The target was a ferrous iron transporter FeoA-like domain-containing protein from Clostridium: MTIYNMKVGQTGTVRDIIGDPRLAKRLKALGCVKGTQVKIKLVAPLGDPILISFRGFDLAIRKNDAKNIYLNV

The starting binder was a nanobody, numbered sequentially along its chain: QVQLQESGGGLVQPGGSLRLSCAASGSLSSDEYVGWYRQVPGKERELVATINSDSKANFADSARGRFTISRGNAKNTVYLQMNNLKPEDTAVYYCWSVRVYVGNGETWGQGTQVTVSS

Here is the predicted structure of the unmutated complex.
């Protein structure tokens, strides 16, 4: 299940980040890696942007990047 | 992080119109979304409209067809035009922005009251 397919309040653990390796590097720098627990905080209209919470941070993610972040739910 | 200040709230009759303005303290980048939340007392805030740096607007179902959102030309101002207002639109309206891929990148205005009452 990708972040894009999730609803507000759902949680999951990062399984994989695919596509552009720059996305995985940016998330790693913020402490979001495989095994990180993530909660969906907000889904803006038409799914863009999506806000997630992890490790005490909130982070906004573009729709197209949210489609590339897979979670174990 | 920019600072946001709302204006344009007030009392209006059903069927009326109101334009809210949100002035940002600095330039809004391509990494920023700007939008409007509203909150009715006792309920959760709801995000009603967003606009990105390319002026692409998205709306919640409750606002679609009645509200428009736009950016000023060279200014860092976002407008919410609200038409055909209904009593259920009564709320505090907050300007909101978020910068993508920045931890805790949200910024909120202080809110402006909109009251729709006959």
């Amino acid at each position: 299940m990708t972040i894009y397919n999730m609803k507000v309040g759902q949680t999951g653990t990062v399984r994989d980040i695919i596509g552009d390796p720059r996305l995985a590097k940016r998330l790693k720098a913020l402490g979001c890696v495989k095994g990180t627990q993530v909660k969906i905080k907000l889904v803006a209209p038409l799914g863009d942007p999506i806000l997630i919470s992890f490790r005490g941070f909130d982070l906004a993610i573009r729709k197209n990047d949210a489609k590339n972040i897979y979670l174990n739910v | 992080q920019v600072q946001l200040q709302e204006s344009g709230g007030g009392l209006v009759q059903p069927g009326g119109s109101l334009r809210l303005s949100c002035a940002a303290s600095g330039s809004l980048s391509s990494d920023e979304y700007v939008g409007w939340y509203r909150q009715v007392p006792g309920k959760e805030r709801e995000l009603v409209a967003t606009i990105n740096s390319d002026s692409k607007a998205n709306f919640a179902d409750s606002a679609r067809g009645r509200f428009t959102i736009s950016r000023g030309n060279a200014k860092n101002t976002v407008y919410l035009q609200m038409n055909n207002l209904k009593p259920e639109d009564t709320a505090v309206y907050y300007c909101w922005s978020v910068r993508v891929y920045v931890g805790n990148g949200e910024t909120w205005g202080q809110g402006t009251q909109v009251t729709v009452s006959s």

All structures and changes in binding were computed, not measured.

The first design combined S30N and Y33F in CDR1 with Y101I in CDR3. Binder S30 had grazed target R62, while binder Y33 had rested against target D48 and P49 and hydrogen-bonded to D48. Binder Y101 had nestled among target L23, R26, I61 and D65, with hydrogen bonds to D65 and the backbones of A60 and R62. The combination scored far below the start and was dropped. No reliable pose emerged. Losing both tyrosine hydroxyls may have mattered, but no single replacement could be blamed.

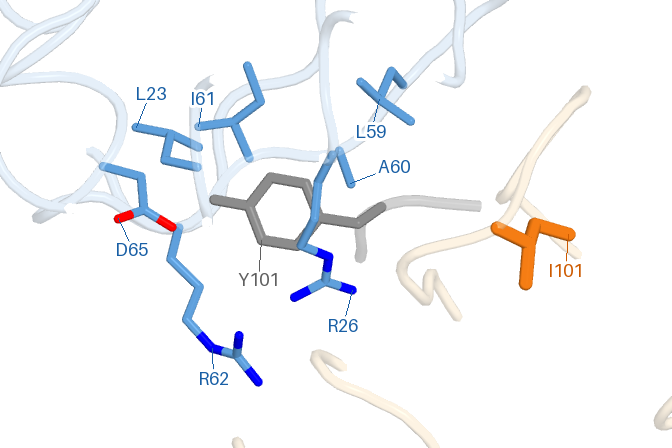
Y101I is overlaid on the starting pose, with the old side chain gray, the new one orange and target residues, including L23, R26 and D65, blue. Each close-up shows one of several predicted models, with close polar atoms joined by dashes; the text goes by what most predictions agree on, which may be fewer bonds.

N104S shortened a CDR3 residue that had leaned on target F57 and hydrogen-bonded to the backbone of target D58. Predicted affinity decreased, so asparagine stayed. Serine preserved the bond between the two backbones but lost the side-chain bond and the F57 contact, probably for lack of reach.

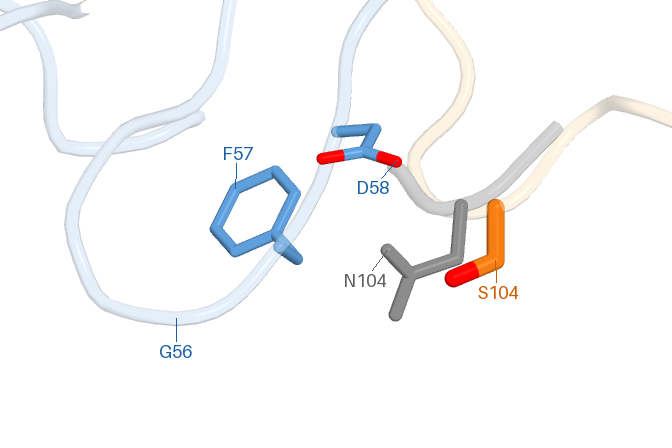
N104S is shown beside target G56, F57 and D58.

Next came S30Q, Y101D and G103N together. Binder S30 had skimmed target R62, Y101 had filled the site around target L23 and D65, and G103 in CDR3 had lightly touched target L30, F57, D58 and L59. The set was predicted to be strongly deleterious and was discarded. The complex could not be modelled with confidence. One plausible cause was that aspartate removed the aromatic ring and brought a negative charge toward target D65.

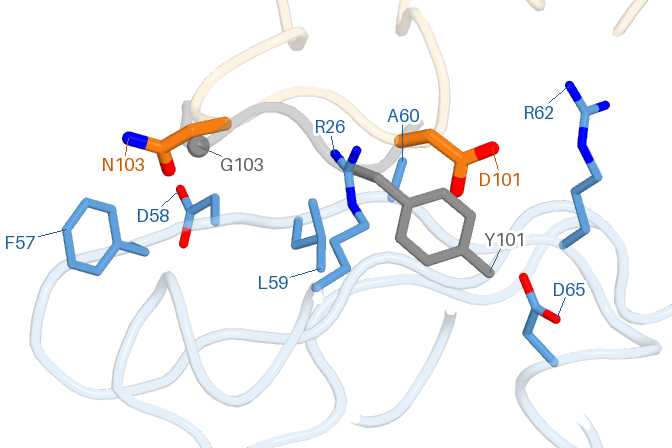
Y101D and G103N appear with target residues including R26, F57, D58 and D65.

Another design joined D31E and Y33V in CDR1 with R99Y in CDR3. Binder D31 had formed a salt bridge with target R62, Y33 had engaged target D48 and P49, and R99 had brushed target A60. It came out far behind in the prediction and was set aside, with no dependable pose. Valine could not supply tyrosine's hydrogen bond, and the longer glutamate may have fitted the salt bridge poorly, though these effects were not separated.

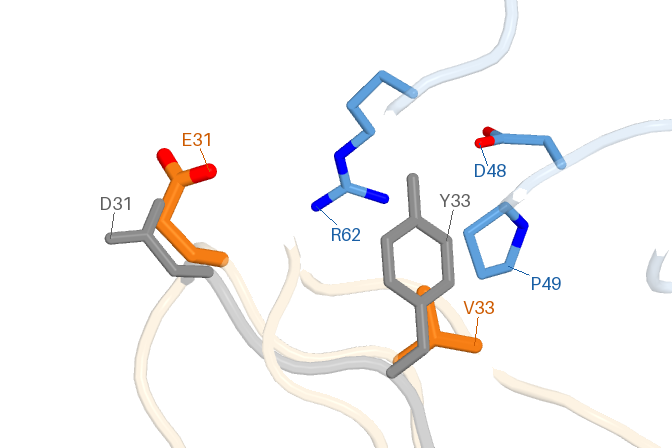
Y33V and D31E are shown with target D48, P49 and R62.

N52T altered a CDR2 residue that had no persistent contact with the target. The replacement was predicted to be neutral and was not kept. Threonine made no lasting contact either, which likely explained why exchanging these small polar side chains mattered little.

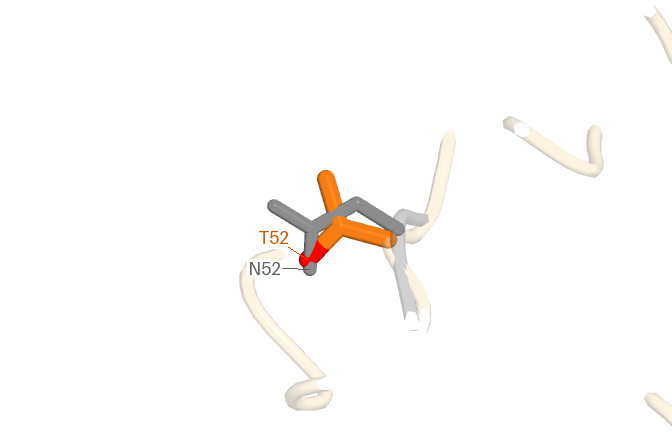
N52T is shown with no target residue near enough to draw.

Y101G, on its own, removed the CDR3 ring that had lain against target L23, R26, I61 and D65. This design was predicted to bind worse, and tyrosine was retained. Its pose was uncertain, but glycine presumably left the site unfilled, gave up the hydrogen bond to target D65 and loosened the loop.

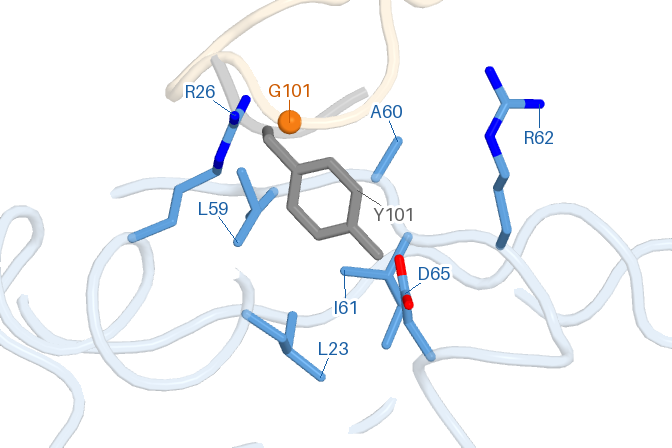
Y101G appears among target residues including L23, R26, I61 and D65.

G105L added a side chain where CDR3 had only grazed target D58. Predicted affinity decreased sharply, so glycine remained. No trustworthy pose was available to explain the result. The loop may have needed a backbone shape that favors glycine, or lacked room for leucine.

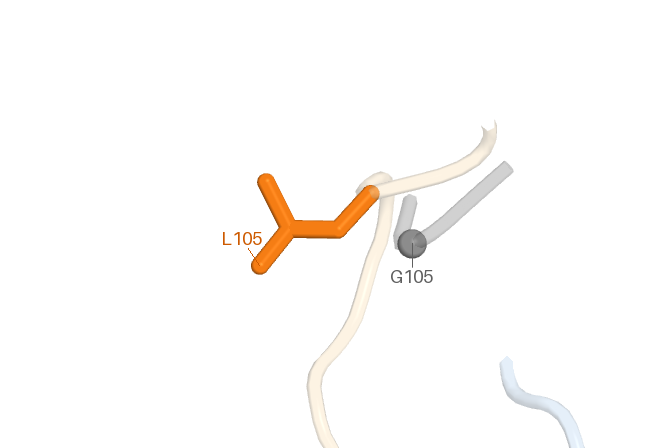
G105L is shown without target residues, none being close enough to draw.

Y33M replaced the CDR1 tyrosine that had covered target P49 and hydrogen-bonded to target D48. It scored below the start and was not adopted. The binder could not be placed confidently, but flexible methionine offered neither a flat ring to lay against proline nor a hydroxyl for aspartate, a likely reason for the loss.

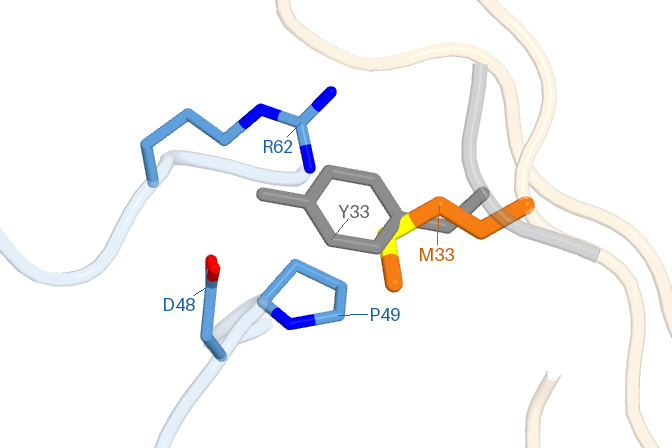
Y33M is drawn with target D48, P49 and R62.

S53G trimmed a CDR2 residue with no sustained target contact. It came out ahead in the prediction and became the working design. Glycine also stayed clear of the target, but elsewhere binder W96 gained a contact with target L42. Extra backbone freedom may have let the binder settle differently, although the local contacts did not explain the gain.

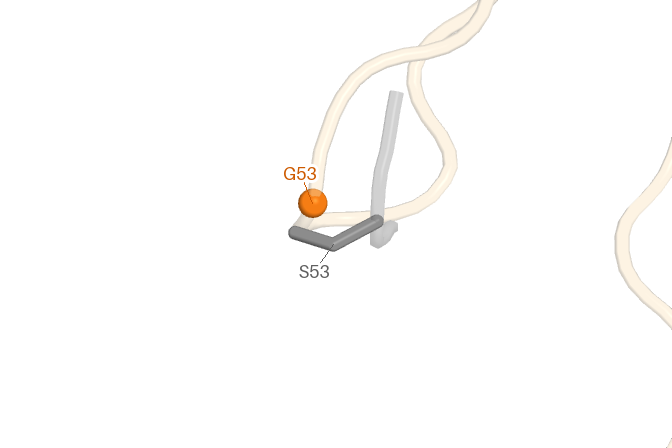
S53G appears with no target residue within drawing range.

E106Q removed the charge from a CDR3 residue that had formed a salt bridge with target K41 and lain against target L51, close to the like-charged target D58. The result scored far below the working design and was dropped. Glutamine kept the L51 contact but lost the bridge, and binder Y37 took over from W96 against target L42. Attraction to K41 apparently outweighed any repulsion from D58.

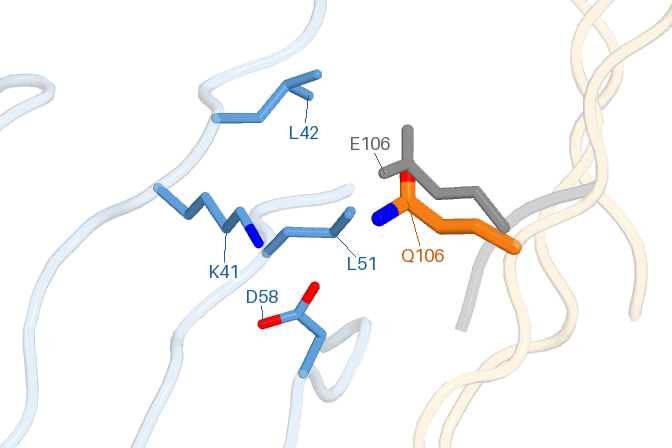
E106Q is shown with target K41, L42, L51 and D58.

V98L lengthened a CDR3 side chain that had sat against target A60. It was predicted to bind much worse, so valine stayed. There was no reliable pose to inspect, but the space over this target strand may have been too tight for leucine.

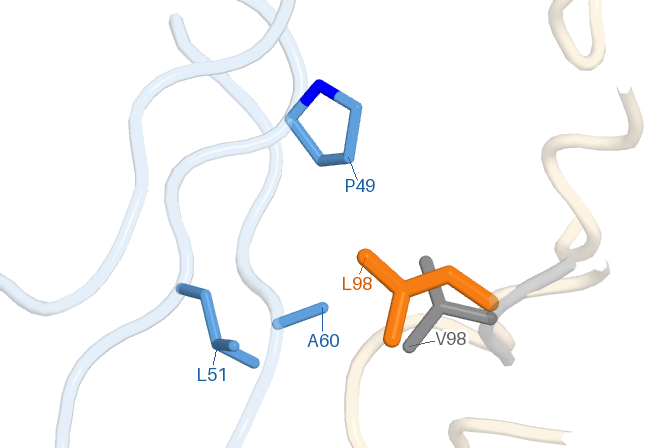
V98L appears beside target P49, L51 and A60.

V100I added one carbon to a CDR3 residue that had touched target A60 and R62. The replacement was predicted to be highly deleterious and was left out. Isoleucine kept both contacts, yet binder N58 lost a hydrogen bond to the backbone of target P45, and binder Y37 again replaced W96 at target L42. The added bulk may have shifted the whole binder.

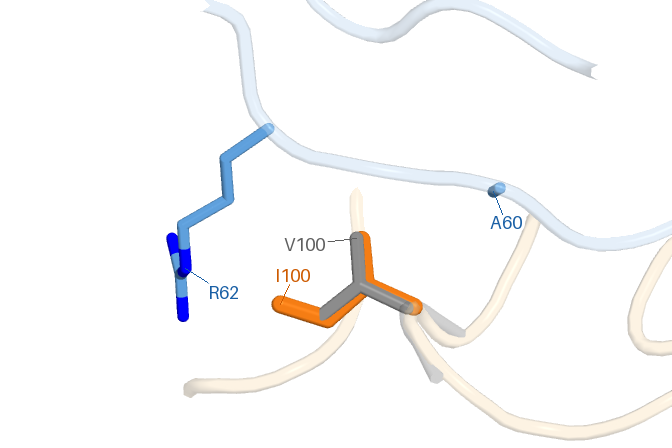
V100I is drawn with target A60 and R62.

G103L placed a side chain where CDR3 had made only glancing contact with target F57, D58 and L59. Predicted affinity increased, and the replacement joined S53G in the working design. Leucine now lay against target L30, F54 and F57, probably burying a hydrophobic patch that glycine could not cover. The contrast with G105L showed how differently the same replacement could fare at nearby positions.

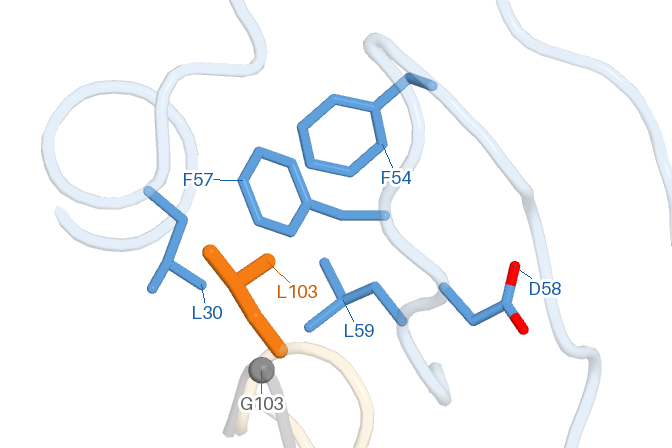
G103L is shown among target L30, F54, F57, D58 and L59.

E106Q was then made in the design carrying L103, where the glutamate still paired with target K41 and contacted target L51. It came out far behind in the prediction, and glutamate was retained. Glutamine lost the salt bridge and merely brushed target L51 and D58. Similar outcomes in both backgrounds strengthened the inference that the charge mattered.

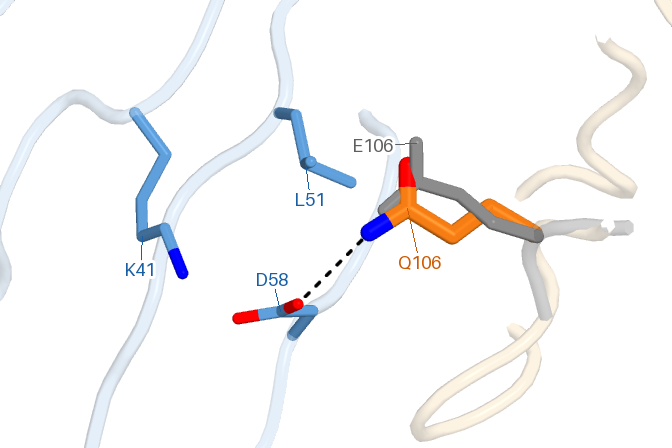
E106Q appears with target K41, L51 and D58.

S55G and N58G in CDR2 were combined with R99K in CDR3. Binder S55 had made no lasting contact, N58 had rested on target P45 and L46 while hydrogen-bonding to the P45 backbone, and R99 had skimmed target A60. The combination scored above the working design, and all three replacements were carried forward. Binder G55 remained out of contact, G58 only grazed target P45 and L46, and K99 still skimmed target A60. These contacts did not explain the gain. A more adaptable CDR2 was one possibility, but no replacement could be credited alone.

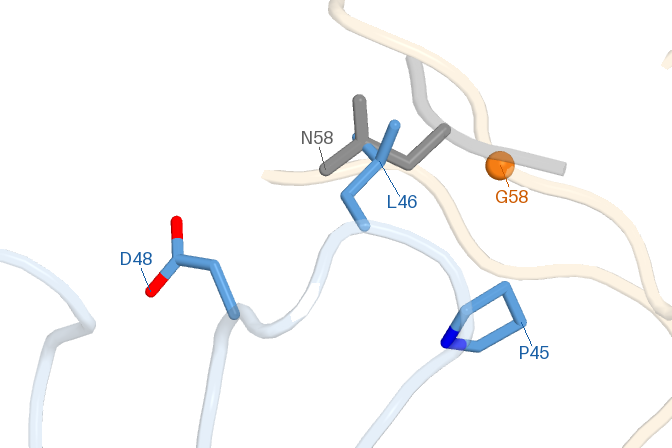
N58G is shown beside target P45, L46 and D48.

S30L in CDR1, F59I in CDR2 and V100F in CDR3 were made together. Binder S30 and F59 had lightly touched target R62 and P45, respectively, while V100 had sat against target A60 and R62. The design was predicted to bind worse and was not kept. Binder L30 had no steady contact, I59 still brushed target P45, and F100 added contacts with target P49 and I61. However, binder E106 lost its salt bridge to target K41. The larger ring may have displaced CDR3, consistent with V100I, though its effect was not isolated.

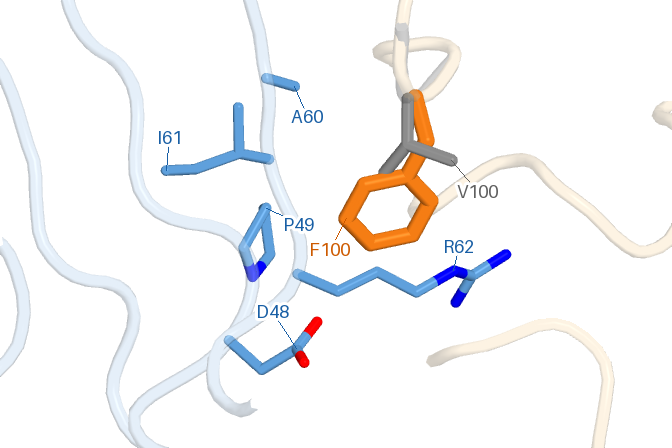
V100F is drawn with target D48, P49, A60, I61 and R62.

The best design carried S53G, S55G, N58G, R99K and G103L. It was predicted to bind far better than the start, and its interface was modelled with confidence.

Its sequence was: QVQLQESGGGLVQPGGSLRLSCAASGSLSSDEYVGWYRQVPGKERELVATINGDGKAGFADSARGRFTISRGNAKNTVYLQMNNLKPEDTAVYYCWSVKVYVLNGETWGQGTQVTVSS

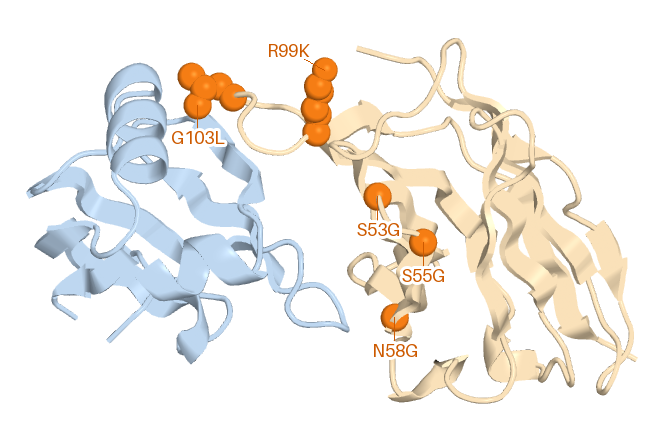
The whole final complex is shown with the target pale blue, the binder pale orange and side chains that differ from the start as orange spheres.

Overall, the predictions favored a CDR3 laid along the target strand around D58 and A60, held by backbone hydrogen bonds and well-fitted side chains. On the binder, that meant compact valines at 98 and 100, tyrosine at 101 for packing and hydrogen bonding, leucine at 103 for the hydrophobic patch, asparagine at 104 to reach the target backbone, and glutamate at 106 opposite target K41. In CDR1, the favored design kept tyrosine at 33 against target D48 and P49, and aspartate at 31 facing target R62. Binder L47, T50 and W96 added packing around target L42, A44 and P45.

The predictions also favored glycine at binder position 53, and at 55 and 58 as part of a combination, for reasons the contacts left unclear. They disfavored removing either tyrosine, shortening residue 104, neutralizing residue 106, or adding bulk at 98, 100 or 105.